The target is a YCII-related domain-containing protein.

Target sequence: MTQYLLAVHHSEDDETPSPDEMQKAYRQVDEFNKELQASGAWVFAGGLHPPSSATVVRSQGGDVLTTDGPFAETKEQLGGFWIIEVADLDAALSWAGKASAACMGPVEVRPFQEEPDA

Starting minibinder sequence: SEREREIERELREYAEELIEMLRDMQDEFGLSDEELEEAIDDLEEAVEEWLAGRRGSRMRRRAAERSPPVEKVVAMLANAAYRKYRHLLRR

Predicted starting complex, target first:
Amino acid sequence: MTQYLLAVHHSEDDETPSPDEMQKAYRQVDEFNKELQASGAWVFAGGLHPPSSATVVRSQGGDVLTTDGPFAETKEQLGGFWIIEVADLDAALSWAGKASAACMGPVEVRPFQEEPDA
Amino acid sequence: SEREREIERELREYAEELIEMLRDMQDEFGLSDEELEEAIDDLEEAVEEWLAGRRGSRMRRRAAERSPPVEKVVAMLANAAYRKYRHLLRR
Repeated sequence: MTQYLLAVHHSEDDETPSPDEMQKAYRQVDEFNKELQASGAWVFAGGLHPPSSATVVRSQGGDVLTTDGPFAETKEQLGGFWIIEVADLDAALSWAGKASAACMGPVEVRPFQEEPDA
Repeated sequence: SEREREIERELREYAEELIEMLRDMQDEFGLSDEELEEAIDDLEEAVEEWLAGRRGSRMRRRAAERSPPVEKVVAMLANAAYRKYRHLLRR
């Protein structure tokens, strides 16, 4: 079993959703989450606050520096994600297809590094 | 300027549409009447902070002080509103 990140990014170039589209996406994602949980593949999921809420912290030469805003000012910003645990990449891609349909947007799939046995 | 006033108008109109959706889905989101008003207040404050040129430091602090259902809804709506705002700025 391997854990995978299923990440949703938002682009400033994309049309913003109408309230009706948001209601539809909310309901579709809710149903997807229930299906994922029932399958036993659910590890964690969460939506993030807007990039304006971010802070970057750097430790340099014994100093701690903080900067308001996201790590990089880009058109693409992480909006939310799932962490799932499945047998292989093919299984993860299958779930990602359903996640993408539910949120009506692209989903990035990245495997987690394998953790040592505790 | 005329461009700035148009951005403000369009963003506030979009925020009002989101608020209408929030009221319509109050029960589905699991919000009490008080939690609904908290969510509306938080969204409106975030919008006004962005229009004033301020970063969302209050958003970060308020998230720690809200119930999970309020925090989740505000994050979702604020993300939508922020995307609209950035889109309008780039237009």

Every structure and binding effect described here is computed, not measured.

The first trial makes the change R83W in helix 4 of the binder, where Arg83 lies against the target's His10 and hydrogen-bonds to it. Variant R83W is predicted to behave as an improved binder and becomes the incumbent, the design on which further changes are made. Trp83 gives up the hydrogen bond but touches the target's His10, Ser11, Glu12, Pro51 and Gln77. The broad, rigid indole probably fills this site more completely than a flexible arginine can.

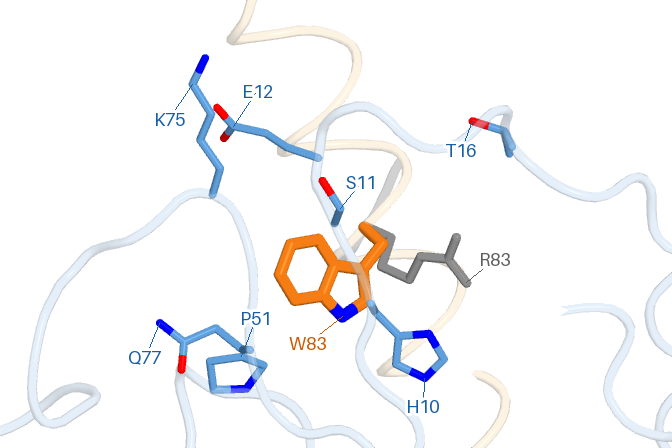
R83W, with the old side chain in gray, the new one in orange, and target residues including His10, Glu12, Pro51 and Gln77 in blue. In every panel, a dashed line is a polar contact in that particular model; some don't hold up in repeat predictions, and the text doesn't count them.

The second trial combines F29Y, A63M and A75Y. Binder Phe29 rests on the target's Tyr26, and both alanines lie against its His49. These changes, when placed in the incumbent, shift predicted binding very unfavorably and are dropped. No reliable bound arrangement emerges. Larger side chains may crowd the target's His49, but no single change can be blamed.

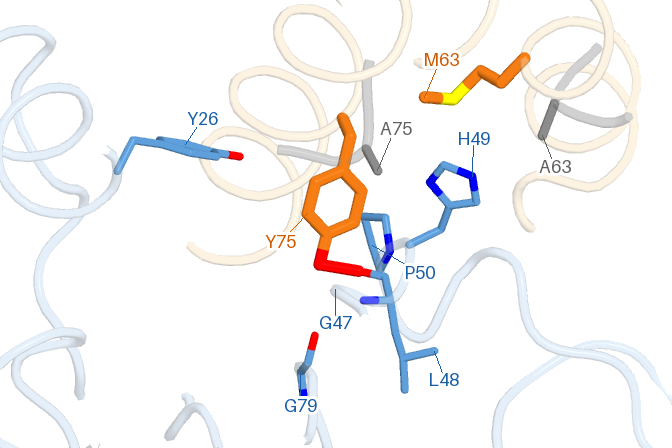
A75Y and A63M, shown with target residues including Tyr26, Leu48, His49 and Pro50.

The third trial pairs W50L with G56I. In the binder, Trp50 of helix 2 touches target Pro50 and hydrogen-bonds to target Ser52, while the loop residue Gly56 makes a backbone-to-backbone hydrogen bond with that serine. With both changes in place, predicted binding stays about level, and the incumbent stands. Leu50 has no lasting contact with the target, whereas Ile56 lies against its Pro50, Ser52 and Ser53. The new packing may roughly repay the lost hydrogen bonds.

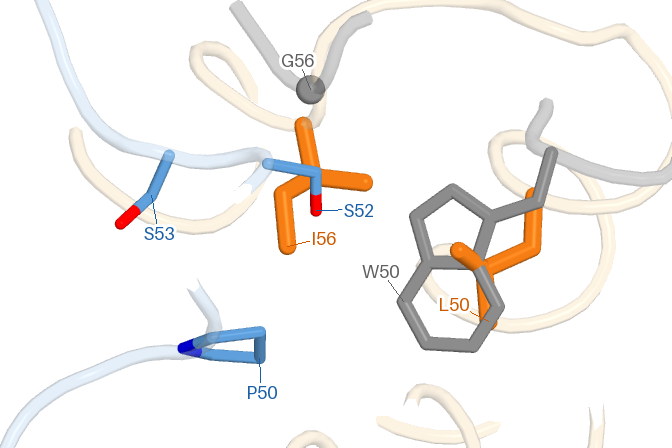
G56I and W50L, shown with the target's Pro50, Ser52 and Ser53.

The fourth trial introduces R60N and Y82W. Binder Arg60, in helix 3, touches target Ser53 and forms a salt bridge with target Asp68. Binder Tyr82, in helix 4, covers the target's Pro50, Pro51 and Ser52. Toward the target, this variant is predicted to be a far worse binder than the incumbent, which is retained. The complex is too uncertain for contacts to be read. Tryptophan may fit poorly against the prolines, and asparagine cannot replace arginine's charge or reach.

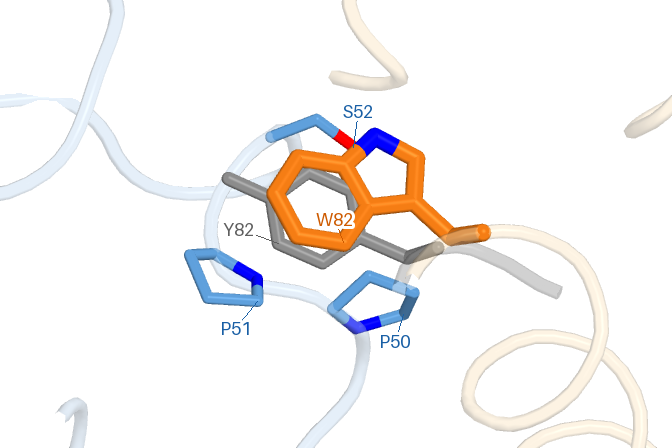
Y82W beside the target's Pro50, Pro51 and Ser52.

The fifth trial makes F29L alone, at the helix 1 position that meets the target's Tyr26. Assuming the binder acquires F29L, the complex is expected to be about as stable as before, and the change is not kept. Leu29 still rests on the target's tyrosine, suggesting that a nonpolar side chain can serve here without being aromatic.

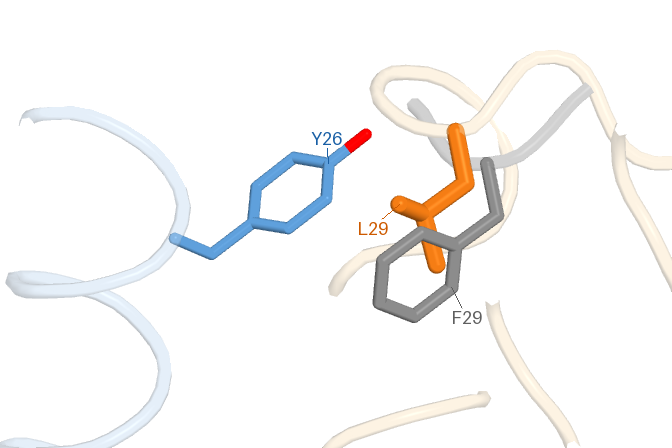
F29L beside the target's Tyr26.

The sixth trial brings A78G and K84H to helix 4, where Ala78 touches target Pro50 and Lys84 touches target Thr16. The variant behaves as an improved binder in the prediction, and both changes enter the incumbent. Gly78 only grazes the proline, while His84 stays against the threonine and adds a hydrogen bond to it. Elsewhere, the backbone of binder Ser57 gains a hydrogen bond to target Asp68. Histidine may hold a polar group in place more readily than a mobile lysine, although its effect cannot be separated from that of A78G.

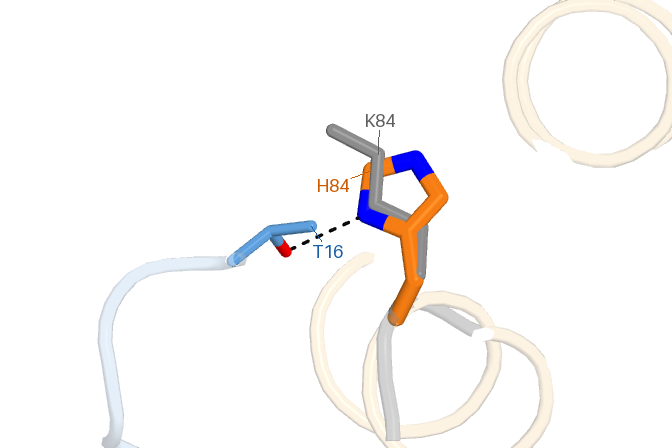
K84H beside the target's Thr16.

The seventh trial combines E17S, F29M and N79R. Binder Glu17 just reaches target Pro19, and binder Phe29 meets target Tyr26. Asn79, in binder helix 4, touches the target's His10 and Pro50 and hydrogen-bonds to its Leu48 backbone. Placed in the incumbent, the changes favorably shift predicted binding, and all are carried forward. Ser17 and Met29 make much the same contacts as their predecessors. Arg79 keeps the backbone hydrogen bond and lies along the target's Leu48, Pro50 and Gly79. Its longer chain plausibly adds packing while still donating a hydrogen bond, but the gain belongs to the set.

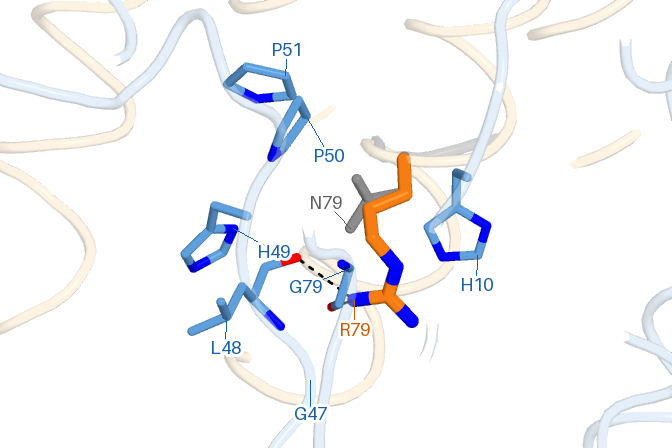
N79R among target residues including His10, Leu48, Pro50 and Gly79.

The eighth trial makes E71S and K72Q in helix 4. Binder Glu71 brushes the target's His49, and binder Lys72 has only glancing contact with the target's Tyr26 and Asp30. With the pair in place, computed binding stays roughly level, so the incumbent is unchanged. Ser71 hydrogen-bonds to the histidine, while Gln72 makes no persistent contact. These positions seem peripheral enough that a new hydrogen bond brings little net benefit.

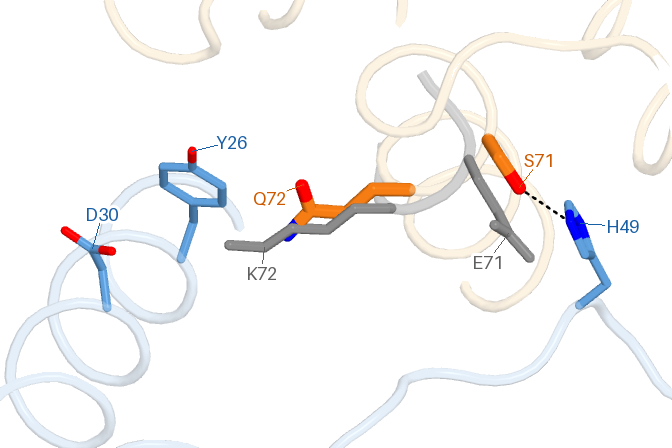
E71S and K72Q, shown with the target's Tyr26, Asp30 and His49.

The ninth trial joins M59R, R79F and R86N. Binder Met59 skims the target's His49 and Ser53, Arg79 bonds to the backbone of target Leu48, and Arg86 forms a salt bridge with target Glu12. For this target, the variant is modelled as a far worse binder than the incumbent and is discarded. Phe79 touches a broad target patch that includes His10, Pro50, Pro51 and Gln77, but cannot make the hydrogen bond. Asn86 meets the glutamate without pairing charges, and Arg59 finds no stable partner. Wider nonpolar contact apparently fails to make up for the lost polar interactions.

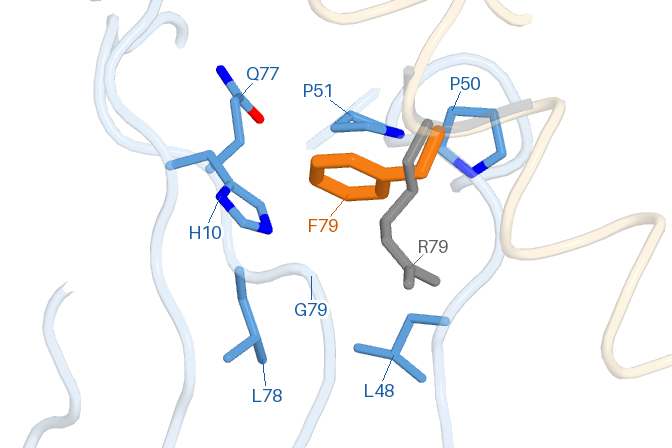
R79F among target residues including His10, Leu48, Pro50, Pro51 and Gln77.

The tenth trial makes M25T, V74N and Y82M. Met25, in binder helix 1, lies across the target's Gln23, Tyr26 and Arg27. In helix 4, Val74 touches target His49 and Tyr82 covers target Pro50 through Ser52. If the binder acquires these changes, the complex is expected to be far less stable, so the incumbent stays. The binder cannot be placed with confidence, perhaps because nonpolar packing is weakened in several places at once.

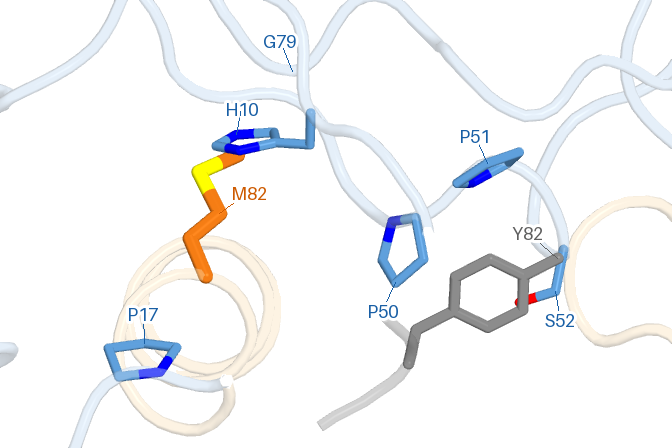
Y82M, overlaid on the earlier design's pose, with target residues including Pro50, Pro51 and Ser52.

The eleventh trial pairs Y14L with R55Y. Tyr14, in binder helix 1, touches target Thr16 and hydrogen-bonds to the backbone of target Pro17. Arg55, in a binder loop, forms a salt bridge with target Glu73. The variant is predicted to behave as a severely compromised binder and is set aside. No dependable complex is obtained. Leucine lacks the hydroxyl and tyrosine lacks the charge, and either loss could matter.

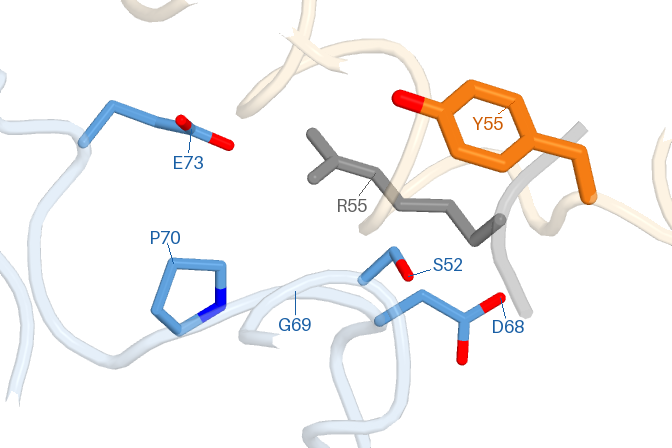
R55Y, overlaid on the earlier design's pose, with target residues including Asp68, Pro70 and Glu73.

The twelfth trial makes W83R and H84L. Binder Trp83 now contacts the target's His10, Ser11, Glu12, Pro51, Lys75 and Gln77, while binder His84 hydrogen-bonds to target Thr16. The pair, when placed in the incumbent, shifts predicted binding sharply for the worse and is not adopted. The mode of binding is unresolved, but removing both the indole packing and the neighboring hydrogen bond is a likely cause.

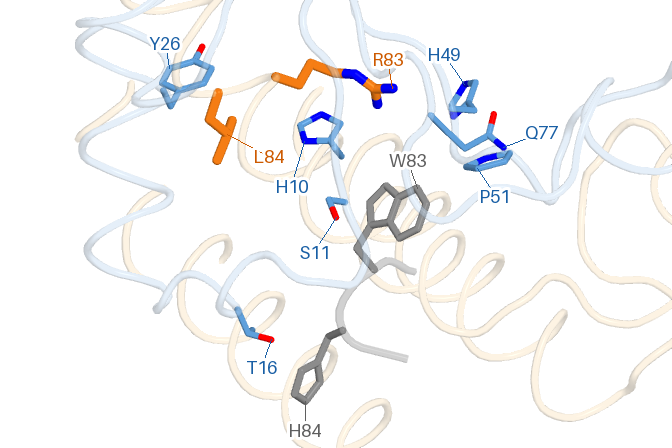
W83R and H84L, overlaid on the earlier design's pose, with target residues including His10, Thr16, Pro51 and Gln77.

The thirteenth trial combines R79N, W83R and R86K. Binder Arg79 lies along target Leu48, Trp83 occupies the site around target His10, and Arg86 pairs with target Glu12. With these changes in place, predicted binding falls, and the incumbent holds. Asn79 keeps the hydrogen bond to the leucine backbone and Lys86 keeps the salt bridge, but Arg83 touches only the histidine. Reduced packing is a plausible explanation, although binder His87 also loses its hydrogen bond to the backbone of target Glu12.

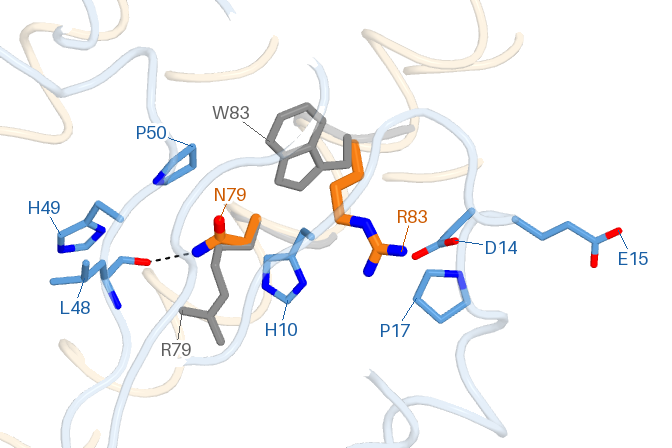
W83R and R79N, shown with target residues including His10, Leu48 and Pro50.

The fourteenth trial makes R90M near the end of helix 4. Binder Arg90 touches the target's Glu12, forms a salt bridge with its Asp13 and sits near its like-charged Lys75. Against the target, the R90M variant is predicted to be a far worse binder than the incumbent and is rejected. Met90 makes no sustained contact, binder His87 loses its backbone hydrogen bond to target Glu12, and binder Trp83 no longer reaches target Lys75. Attraction to the acidic loop appears to outweigh any repulsion from the lysine.

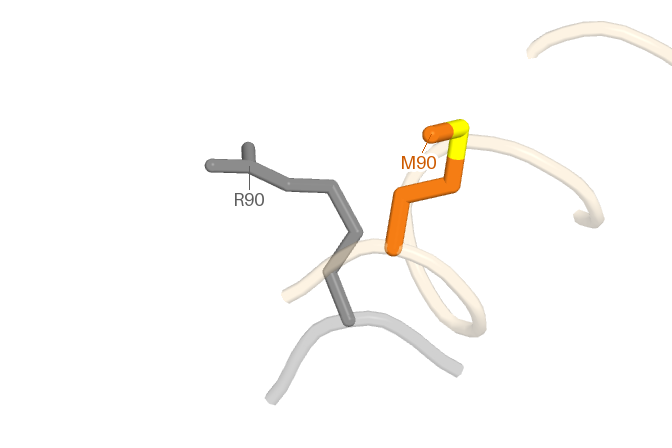
R90M, with the old binder overlaid on the new pose and no target residue near enough to be drawn.

The fifteenth trial introduces G56H, Y82I and W83Y. Binder Gly56 bonds through its backbone to target Ser52, Tyr82 covers that serine and the preceding prolines, and Trp83 spans the site around target His10 and Pro51. Should the binder acquire these changes, the complex is expected to be much less stable, and none is kept. No trustworthy placement results. Smaller side chains at binder positions 82 and 83 may leave gaps, though His56 could also contribute.

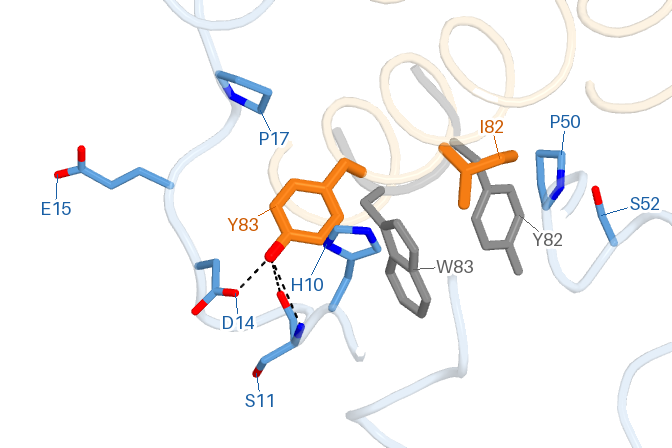
W83Y and Y82I, shown with target residues including His10, Ser11, Pro50 and Ser52.

The sixteenth trial shortens side chains with E28D, E71D and A80G. Binder Glu28 lies against target Arg27 in a salt bridge, Glu71 brushes target His49, and Ala80 touches target Met22. The variant behaves as a greatly compromised binder in the prediction, leaving the incumbent in place. Asp28 keeps the salt bridge without the packing, Asp71 remains marginal, and Gly80 only grazes the target's Thr16 and Met22. The binder shifts, parting its Trp50 from target Ser52 and its Arg55 from target Glu73. Even small truncations, taken together, can apparently disturb distant contacts.

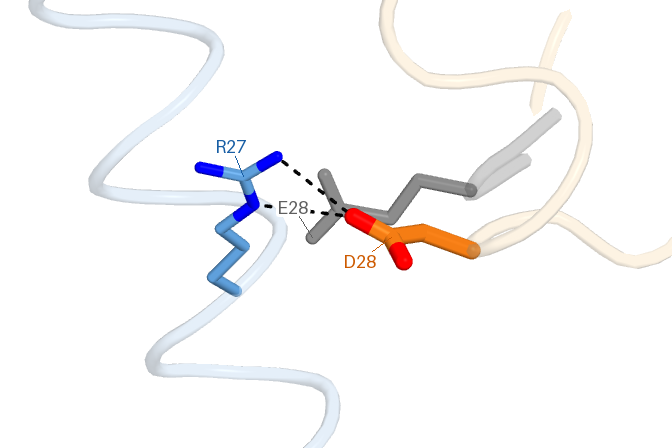
E28D beside the target's Arg27.

The best design overall is the incumbent from the seventh trial, carrying E17S, F29M, A78G, N79R, R83W and K84H. It is predicted to bind far better than the starting design, and its interface is modelled with confidence.

Final minibinder sequence: SEREREIERELREYAESLIEMLRDMQDEMGLSDEELEEAIDDLEEAVEEWLAGRRGSRMRRRAAERSPPVEKVVAMLGRAAYWHYRHLLRR

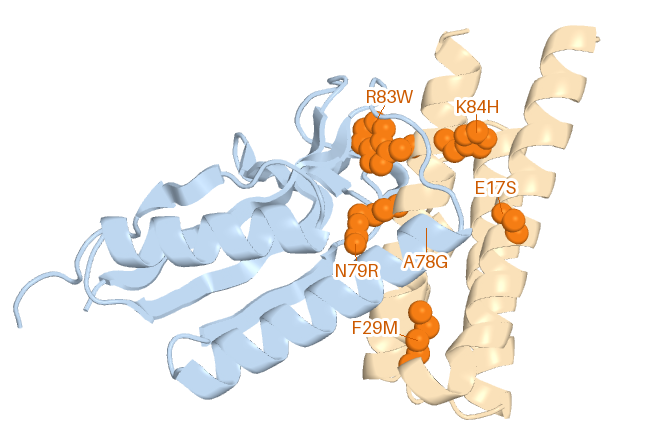
The whole final complex, with the target in pale blue, the binder in pale orange and side chains that differ from the start as orange spheres.

The predictions favor a binder whose helix 4 carries the center of the interface. The clearest preferences, each shown by a single change, are tryptophan at position 83, against the target's His10, Pro51 and Gln77, and positively charged arginine at position 90, beside its Glu12 and Asp13. Combined changes give less direct support to Arg79 as a hydrogen-bond donor to target Leu48, Tyr82 over the target's prolines, His84 at target Thr16, and a positive charge at position 86 facing target Glu12.

Around this center, the favored binder uses Tyr14 to reach the backbone of target Pro17, Met21 and Met25 to cover the target helix from Pro19 to Arg27, and Glu28 and Arg55 to pair with target Arg27 and Glu73. Binder position 29 accepts different nonpolar side chains, and positions 71 and 72 tolerate neutral polar ones. The predictions argue against removing the charges that face the acidic loop and, more tentatively, against adding bulk at binder positions 63 and 75, trading the hydrogen bond at 79 for nonpolar contact, or trimming several interface side chains at once.